The target is a DNA binding HTH domain-containing protein from unclassified Candidatus Rokubacteria.

Target sequence: MTASWHDAVAGFKRRLLTEALVGAGGNRTHAAEALGLQRTHLLRLIRELGVVVPRGPRPAPARKRRSAA

Starting nanobody, numbered sequentially along the chain: QVQLVESGGGLVQAGDSLTLSCAASGRLDGIFVLGWFRQHPGKEREFVASISFRLGRTYYADSVKGRFTISRDDVKNMVYLQMNSLKPEDTAVYYCAAFRYLPGGNRDYIPAYWGQGTQVTVSS

Structure prediction before any mutation:
Amino acid sequence: MTASWHDAVAGFKRRLLTEALVGAGGNRTHAAEALGLQRTHLLRLIRELGVVVPRGPRPAPARKRRSAA
Amino acid sequence: QVQLVESGGGLVQAGDSLTLSCAASGRLDGIFVLGWFRQHPGKEREFVASISFRLGRTYYADSVKGRFTISRDDVKNMVYLQMNSLKPEDTAVYYCAAFRYLPGGNRDYIPAYWGQGTQVTVSS
């Protein structure tokens, strides 16, 4: 079965996001810079396209953050 | 089936430079990132630098940015890490890693292949 135009484009977007995220070691700020996107836009695309890459290191906020329980 | 072999590690003094090499061989189709990780004694491996193939971009951990440079020789399938202004904090085993697109796509963020590691020791 041949993928539709929309499926092909979504697949390309997912791979591009994955490559930038993996390349950046999971750092969303660096991945967004690499793609020329704002960080918040990158985060929306990750959710919308179902991209699975764990977060990389980033500066800790003033209060500790809990990992998922 | 990919094999990664690191070389170029050694003992140097603070302020010195080293170049690490990673020779990649085997079936390289589907590899989309090659990178360097390092493991300090008693700690988990941490990201150092990488080069992405489709995007053609280099990435660096903040702790090494400005001091380390990653580069690639596509003809020889070599990846290099030039390490300048070395600090005692850079002491670690350095590993080359390769990321491959996998069926299903949900584990592409896990390195599919690792090299054996090369020790870098920076004395004060």

Every structure and every effect described here is a computed prediction, with no laboratory measurement behind it.

The first mutant combines F32Y, S52L, L55F and Y109F. In the starting binder, which serves as the baseline, Phe32 rests on target Thr18, Glu19 and Val22, and Ser52 hydrogen-bonds to Glu19. Binder Leu55 lies against target Leu16, Glu19, Ala20 and Leu35, and binder Tyr109 against target Val52, Val53 and Pro54. Predicted engagement with the target fades, and the mutations are dropped. The binder shifts, its Phe55 and Phe109 find no steady partners, and positions 52, 54 and 55 lose their hydrogen bonds to target Glu19, a plausible cause of the decline.

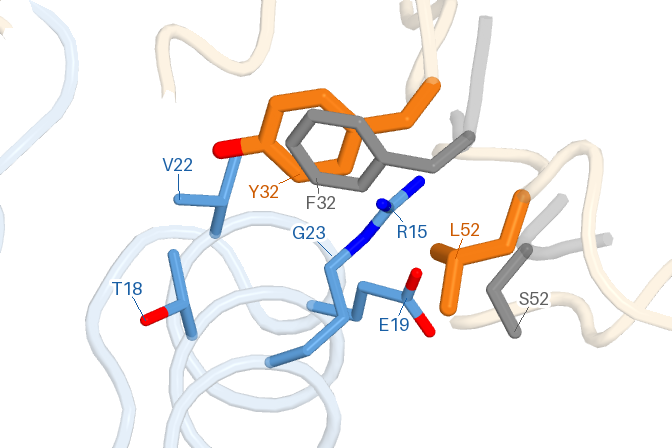
F32Y and S52L are shown near target Arg15, Thr18, Glu19, Val22 and Gly23, with old side chains gray, new ones orange and target residues blue. These views use one predicted model apiece and draw its polar contacts as dashes; the text goes by what most predictions agree on, which may be fewer bonds.

S52Y, R54N, G56I and Y109L again replace binder Ser52 and Tyr109, along with Arg54, which contacts target Phe12, and Gly56, which grazes target Glu19. The predicted binding outlook is strongly negative, so the baseline stands. No reliable pose emerges to show which mutation is responsible.

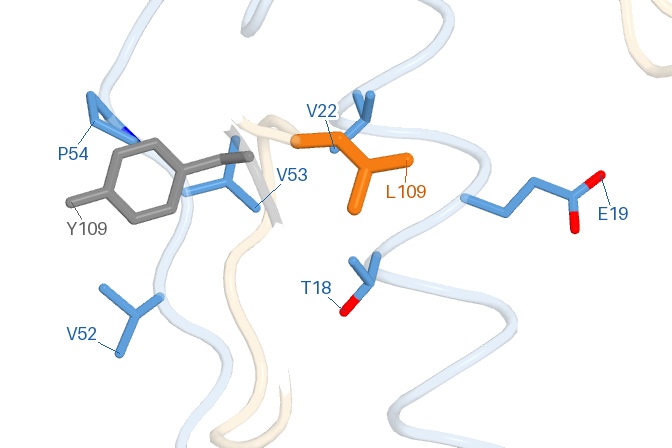
Y109L is overlaid on the baseline pose beside target Thr18, Glu19, Val22, Val52, Val53 and Pro54.

F32R, S50Q, R57L and Y109W alter binder Phe32 and Tyr109, as well as Ser50, which hydrogen-bonds to the backbone of target Gly23, and Arg57, which touches target Ala34. Introduced together, they severely compromise the predicted affinity and are discarded. The binder cannot be placed with confidence, leaving the cause unresolved.

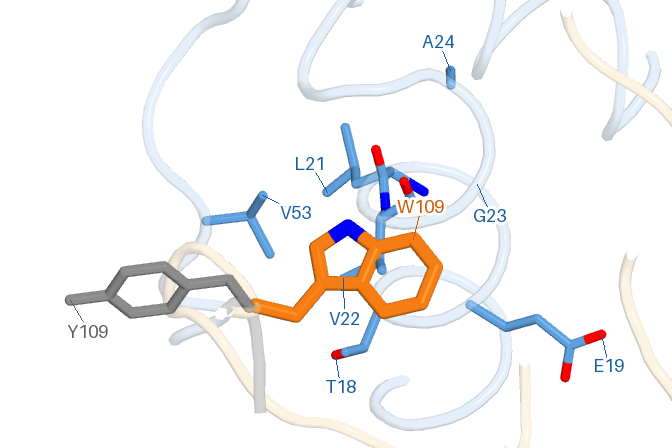
Y109W is overlaid on the baseline pose near target Thr18, Glu19, Val22 and Val53.

S52Y alone replaces the binder serine that touches and hydrogen-bonds to target Glu19. It is predicted to make a far looser binder than the baseline and is not kept. Although the pose is uncertain, a bulky ring probably cannot fit where the short serine reaches the carboxylate. This mutation could also suffice to explain the second mutant.

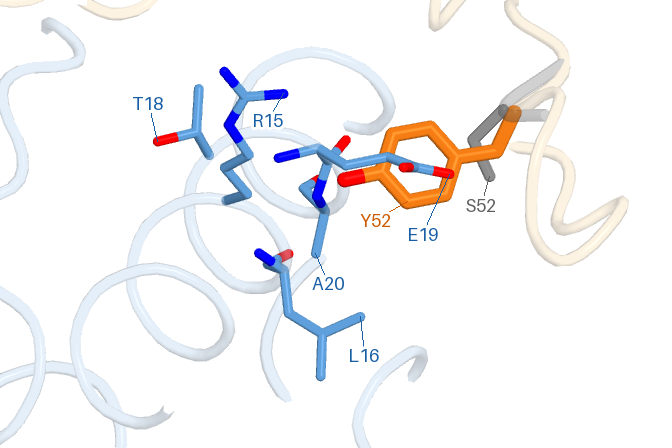
S52Y is overlaid on the baseline pose among target Arg15, Leu16, Thr18, Glu19 and Ala20.

The next mutant carries V33M, S50L, S52Y and R54H. Binder Val33 sits on target Val22 and Gly23, while binder Ser50, Ser52 and Arg54 meet target Gly23, Glu19 and Phe12, respectively. The result is a large predicted loss of affinity, with no dependable pose, and the baseline remains. The added mutations evidently do not rescue S52Y.

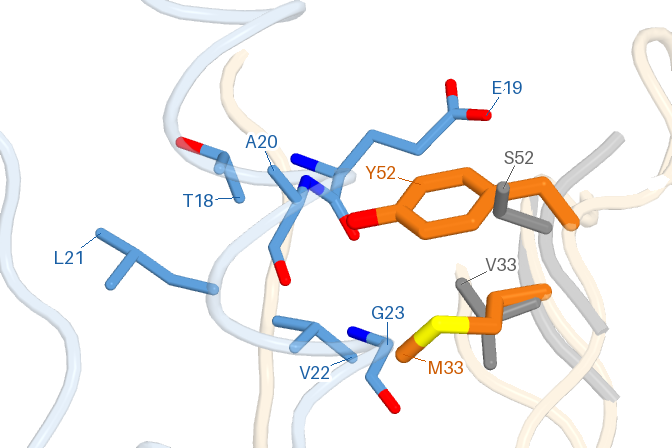
S52Y and V33M are overlaid on the baseline pose along target Thr18 to Gly23.

R54F replaces the CDR2 arginine that leans on target Phe12 and hydrogen-bonds through its backbone to target Glu19. Predicted engagement intensifies, and this mutant becomes the baseline. Binder Phe54 keeps both interactions and adds target Leu16, suggesting that this nonpolar patch suits an aromatic ring better than a charged side chain. The pose also moves: binder Tyr101 gains target Thr18, while binder Tyr109 leaves target Val52 and Pro54.

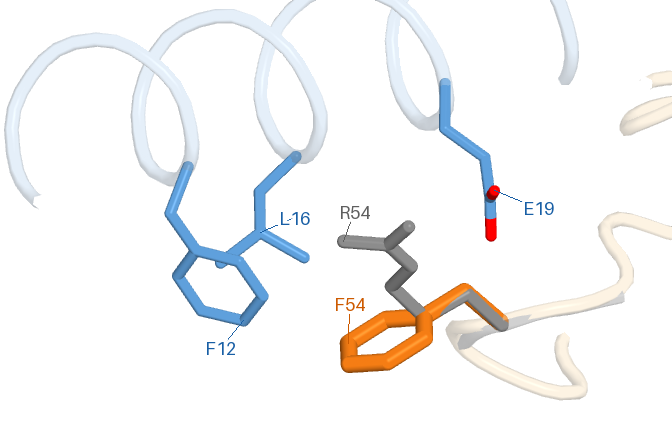
R54F is shown with target Phe12, Leu16 and Glu19.

S52P puts proline in place of the binder serine bonded to target Glu19. The binding outlook is likely negative, and serine is retained. In a shifted pose, proline still touches Glu19, and binder Phe32 gains target Arg15. Proline has no hydroxyl to donate a hydrogen bond, which probably contributes to the loss.

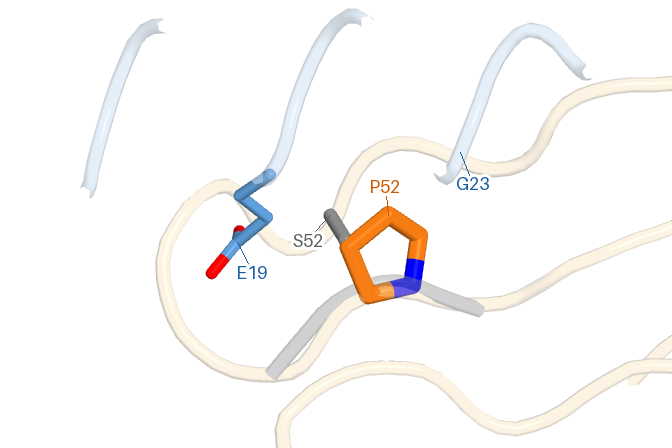
S52P is shown near target Glu19 and Gly23, with the old binder overlaid on the new pose.

R107T, D108V, Y109L and P111R all lie in the binder's CDR3. In the baseline, Arg107 touches target Val52, Asp108 forms a salt bridge with target Arg14, Tyr109 meets target Val22 and Val53, and Pro111 has no stable partner. Introduced together, they improve the predicted affinity and are carried forward. The binder repositions, with Val108 against target Arg14, Arg15 and Thr18 and the other three new residues making no lasting contact. Binder Tyr101 trades target Thr18 for a hydrogen bond to the Arg15 backbone. Valine may offset the lost salt bridge by covering the arginines' aliphatic stems, although its contribution is not isolated.

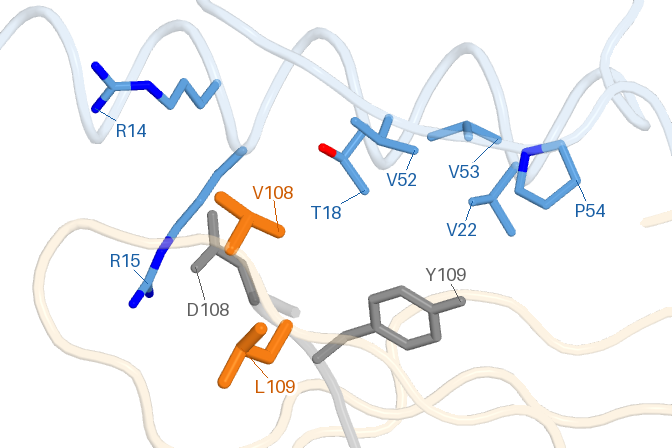
D108V and Y109L are shown with target Arg14, Arg15, Thr18, Val22, Val52, Val53 and Pro54.

F32R, L55M, Y59V and F99V change four packing residues of the binder. Phe32 and Phe99 share target Val22, Leu55 meets target Glu19, Ala20 and Leu35, and Tyr59 covers target Gly23, Ala24 and Ala34. The set likely makes a much looser binder and is rejected. No trustworthy pose is available, but removing three aromatic rings plausibly strips away much of the nonpolar contact.

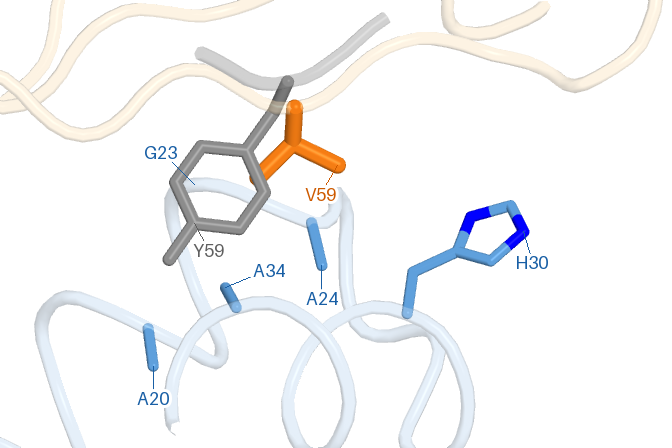
Y59V is shown with target Ala20, Gly23, Ala24, His30 and Ala34.

S50N, S52A, G56R and I110L replace the binder serines bonded to target Gly23 and Glu19, together with Gly56, which skims target Glu19, and Ile110, which skims target Thr18 and Val22. A loss of affinity is predicted, so the baseline holds. Binder Asn50 bonds to the backbones of target Val22 and Gly23, Arg56 finds no steady partner, and Leu110 stays peripheral. Binder Ala52 loses the bond to Glu19 and binder Phe47 leaves Gly23, which may together outweigh the added bond.

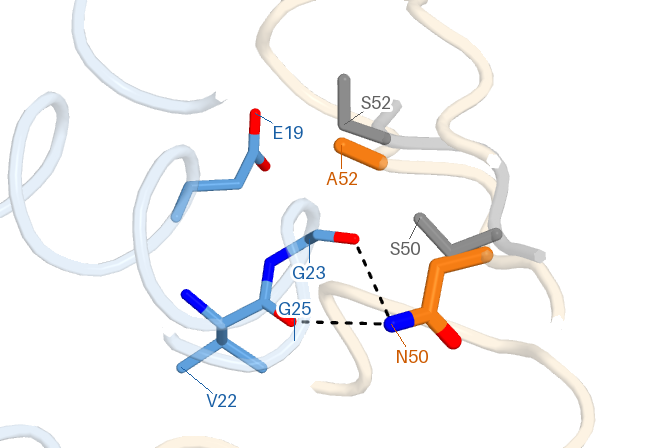
S50N and S52A are shown with target Glu19, Val22, Gly23 and Gly25.

Another mutant brings together I31V, R57K, Y101F and I110V. On the binder, Ile31 has no stable contact, Arg57 rests on target Ala34, Tyr101 bonds to the backbone of target Arg15, and Ile110 brushes target Thr18 and Val22. Engagement likely intensifies, and all four enter the baseline. Binder Phe101 now lies against Arg15 and Thr18, Lys57 keeps Ala34, Val110 brushes only Thr18, and Val31 remains uninvolved. Losing the hydroxyl may let the ring settle more closely on the helix, though the gain belongs to the set as a whole.

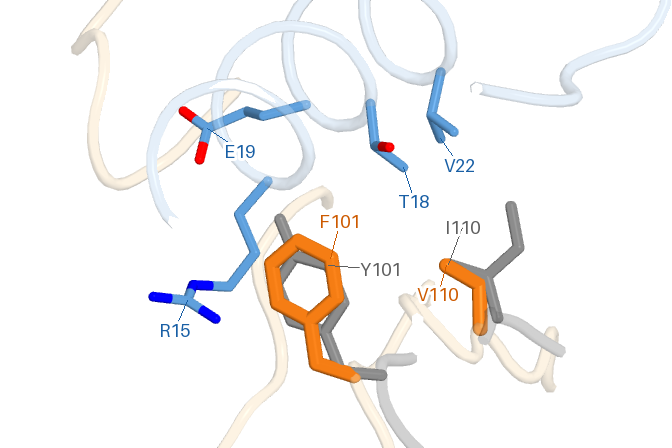
Y101F and I110V are shown with target Arg15, Thr18, Glu19 and Val22.

S52N, L55F, F101Y and G105D affect binder Ser52 and Leu55, both bonded to target Glu19, and binder Phe101 and Gly105, which respectively rest on and graze target Arg15. The predicted binding outlook is strongly negative, and none is kept. Binder Tyr101 bonds to Glu19 and the Arg15 backbone, but Asn52 only skims Glu19, Phe55 retains only target Leu16, and Asp105 has no steady contact. In the shifted pose, binder residues 53 to 55 all lose their backbone bonds to Glu19, probably the main cost.

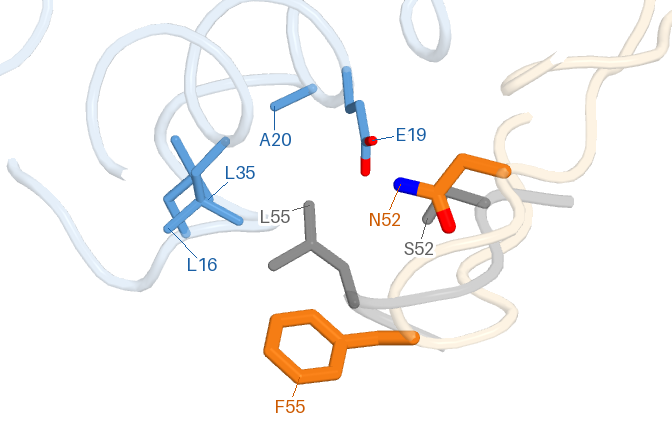
L55F and S52N are shown with target Leu16, Glu19, Ala20 and Leu35.

F32Y, S50K, G56I and Y59E replace binder Phe32 and Gly56, both beside target Glu19, and binder Ser50 and Tyr59, both against target Gly23. Once introduced, they greatly compromise the modelled affinity and are set aside. With no credible pose the cause is uncertain, although charged side chains seem poorly suited to the small, uncharged target residues around Gly23.

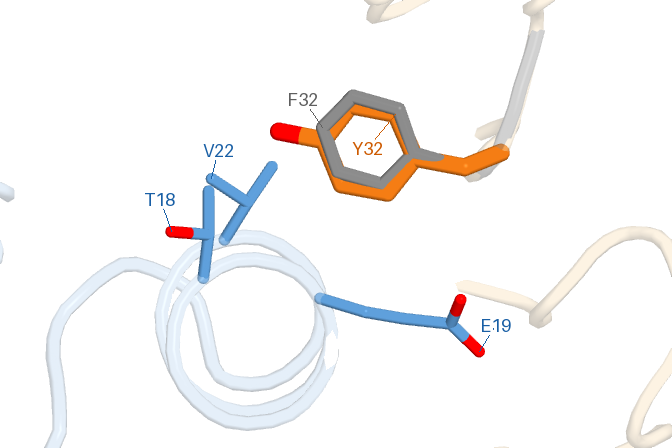
F32Y is overlaid on the baseline pose beside target Thr18, Glu19 and Val22.

F32Y, S50G, Y59W and G105A revisit binder Phe32 on target Thr18, Glu19 and Val22, binder Ser50 and Tyr59 on target Gly23, and binder Gly105 near target Arg15. They likely make a far looser binder, leaving the baseline unchanged. Binder Trp59 spreads onto target Ala20 and His30, bonding to the latter's backbone, but binder Tyr32 and Gly50 keep only glancing contacts and Ala105 has no steady one. Hydrogen bonds from binder Phe53 to target Glu19 and from binder Asp62 to target His30 also disappear. The larger ring's footprint apparently cannot compensate.

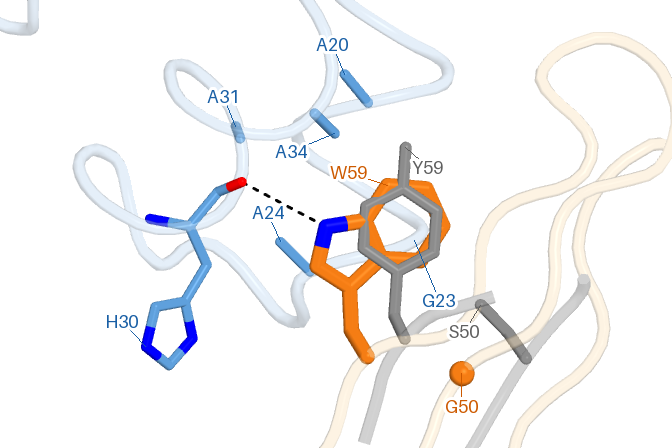
Y59W and S50G are shown with target Ala20, Gly23, Ala24, His30, Ala31 and Ala34.

L55R, K57M, Y59G and F101I replace binder Leu55, set among target Leu16, Ala20 and Leu35, binder Lys57 and Tyr59, which share target Ala34, and binder Phe101 on target Arg15 and Thr18. A large loss of affinity is predicted, and the mutant is dropped. In the displaced binder, Met57 keeps Ala34, but Arg55 has no stable partner, and Gly59 and Ile101 scarcely reach the target. A charge at a nonpolar site and the removal of two rings could each contribute.

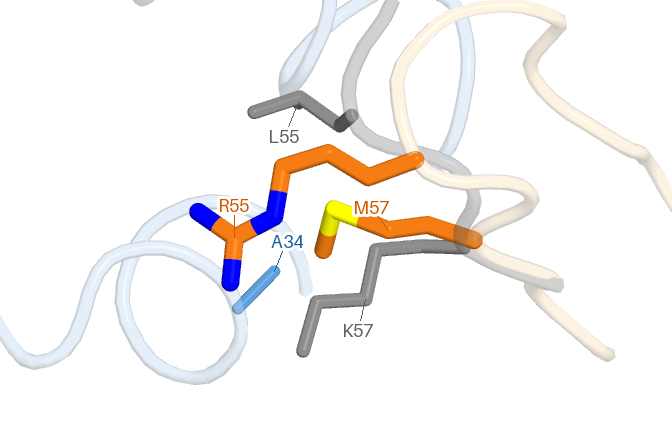
L55R and K57M are shown with target Ala34, with the old binder overlaid on the new pose.

S52T, L55R, F101V and N106S change binder Ser52 and Leu55 at target Glu19, binder Phe101 at target Arg15 and Thr18, and binder Asn106, whose backbone bonds to target Arg14. Predicted engagement fades sharply, so the baseline stays. On the binder, Thr52 touches Glu19 without bonding, Phe53 loses its bond too, Arg55 and Ser106 make only faint contacts, and Val101 disengages. A hydroxyl at position 52 thus seems insufficient, at least alongside these other mutations.

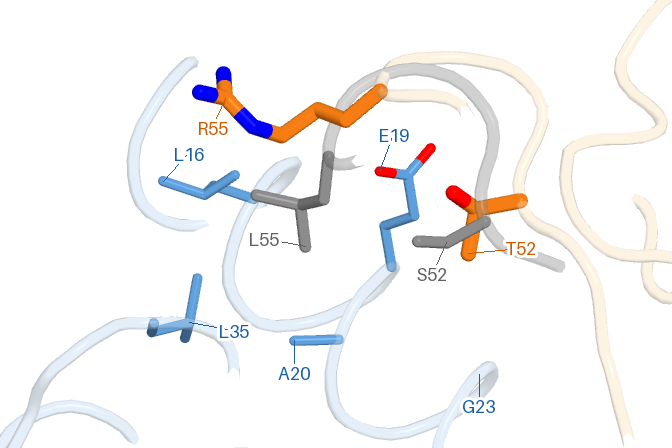
L55R and S52T are shown with target Leu16, Glu19, Ala20, Gly23 and Leu35.

S52K places a positive charge where the binder serine hydrogen-bonds to the negatively charged target Glu19. Introduced alone, it severely compromises the predicted affinity and is not adopted. Lysine forms no salt bridge and hardly reaches Glu19. As the binder moves, its Phe101 gains Glu19, but its Phe32 leaves target Thr18, and its Phe47 and Ser50 lose their packing against target Gly23. The site probably lacks room for a long side chain, even one of complementary charge.

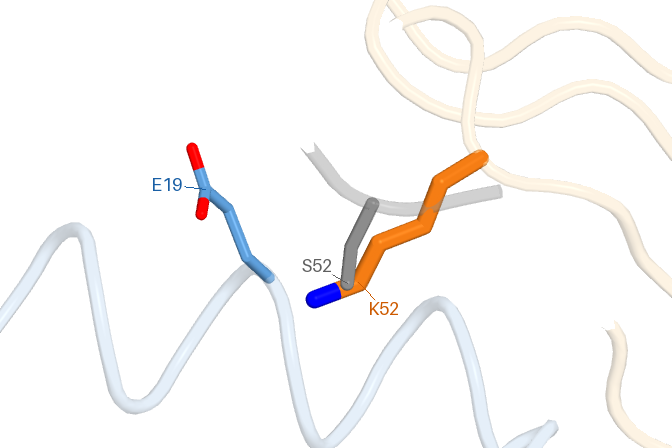
S52K is shown with target Glu19.

F53E, L55Y, F99Y and N106F replace binder Phe53 and Leu55, whose backbones bond to target Glu19, binder Phe99 on target Val22, and binder Asn106, bonded to target Arg14. The predicted result is a loss of affinity, and the baseline is retained. On the binder, Glu53 keeps its backbone bond, Tyr99 adds target Pro54, and Phe106 exchanges Arg14 for target Ala3, Asp7 and Ala8. However, binder Tyr55 holds only target Leu16, and binder Phe54 slips off target Phe12, so the new contacts probably fail to repay the disruption of CDR2.

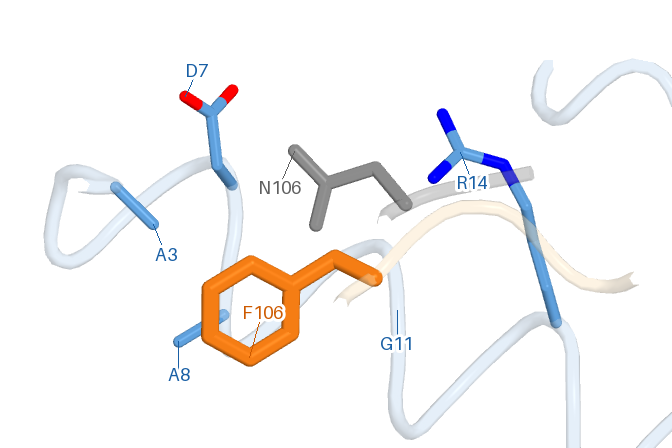
N106F is shown with target Ala3, Asp7, Ala8, Gly11 and Arg14.

The best design overall carries I31V, R54F, R57K, Y101F, R107T, D108V, Y109L, I110V and P111R. Its interface is modelled with confidence, and it is predicted to bind far better than the starting nanobody.

Final sequence: QVQLVESGGGLVQAGDSLTLSCAASGRLDGVFVLGWFRQHPGKEREFVASISFFLGKTYYADSVKGRFTISRDDVKNMVYLQMNSLKPEDTAVYYCAAFRFLPGGNTVLVRAYWGQGTQVTVSS

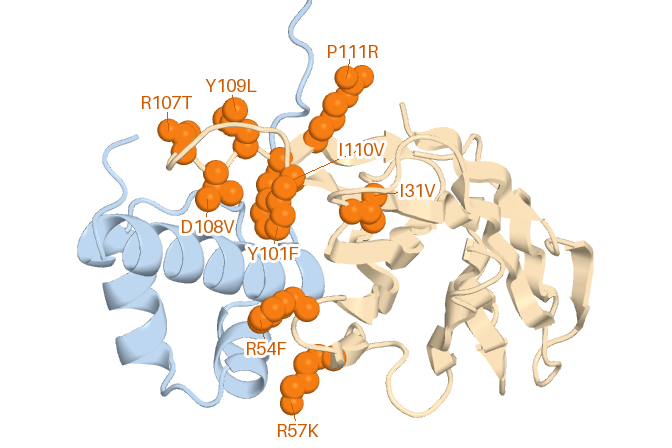
The whole final complex is shown with the target pale blue, the binder pale orange and the side chains that differ from the start as orange spheres.

The predictions favor a binder whose CDR2 surrounds target Glu19 with hydrogen bonds from Ser52 and the backbone of residues 53 to 55. Every mutant that replaces Ser52 or Leu55 fares worse, although only Ser52 is tested alone. Beside this polar center, the favored binder side chains are nonpolar: phenylalanine at 54 for target Phe12 and Leu16, and leucine at 55 for target Leu16, Ala20 and Leu35.

Around target Val22 to Ala24, the favored binder keeps the small Ser50 and Val33 and the rings of Phe32, Phe47, Tyr59 and Phe99. Toward target Arg14, Arg15 and Thr18, it presents the nonpolar Phe101 and Val108, each supported only as part of a group of mutations. The predictions argue against bulk or proline at binder position 52 and, less directly, against aromatic or charged residues at 55 and the removal of interface rings. They also disfavor gaining contacts elsewhere at the expense of the hydrogen bonds to target Glu19.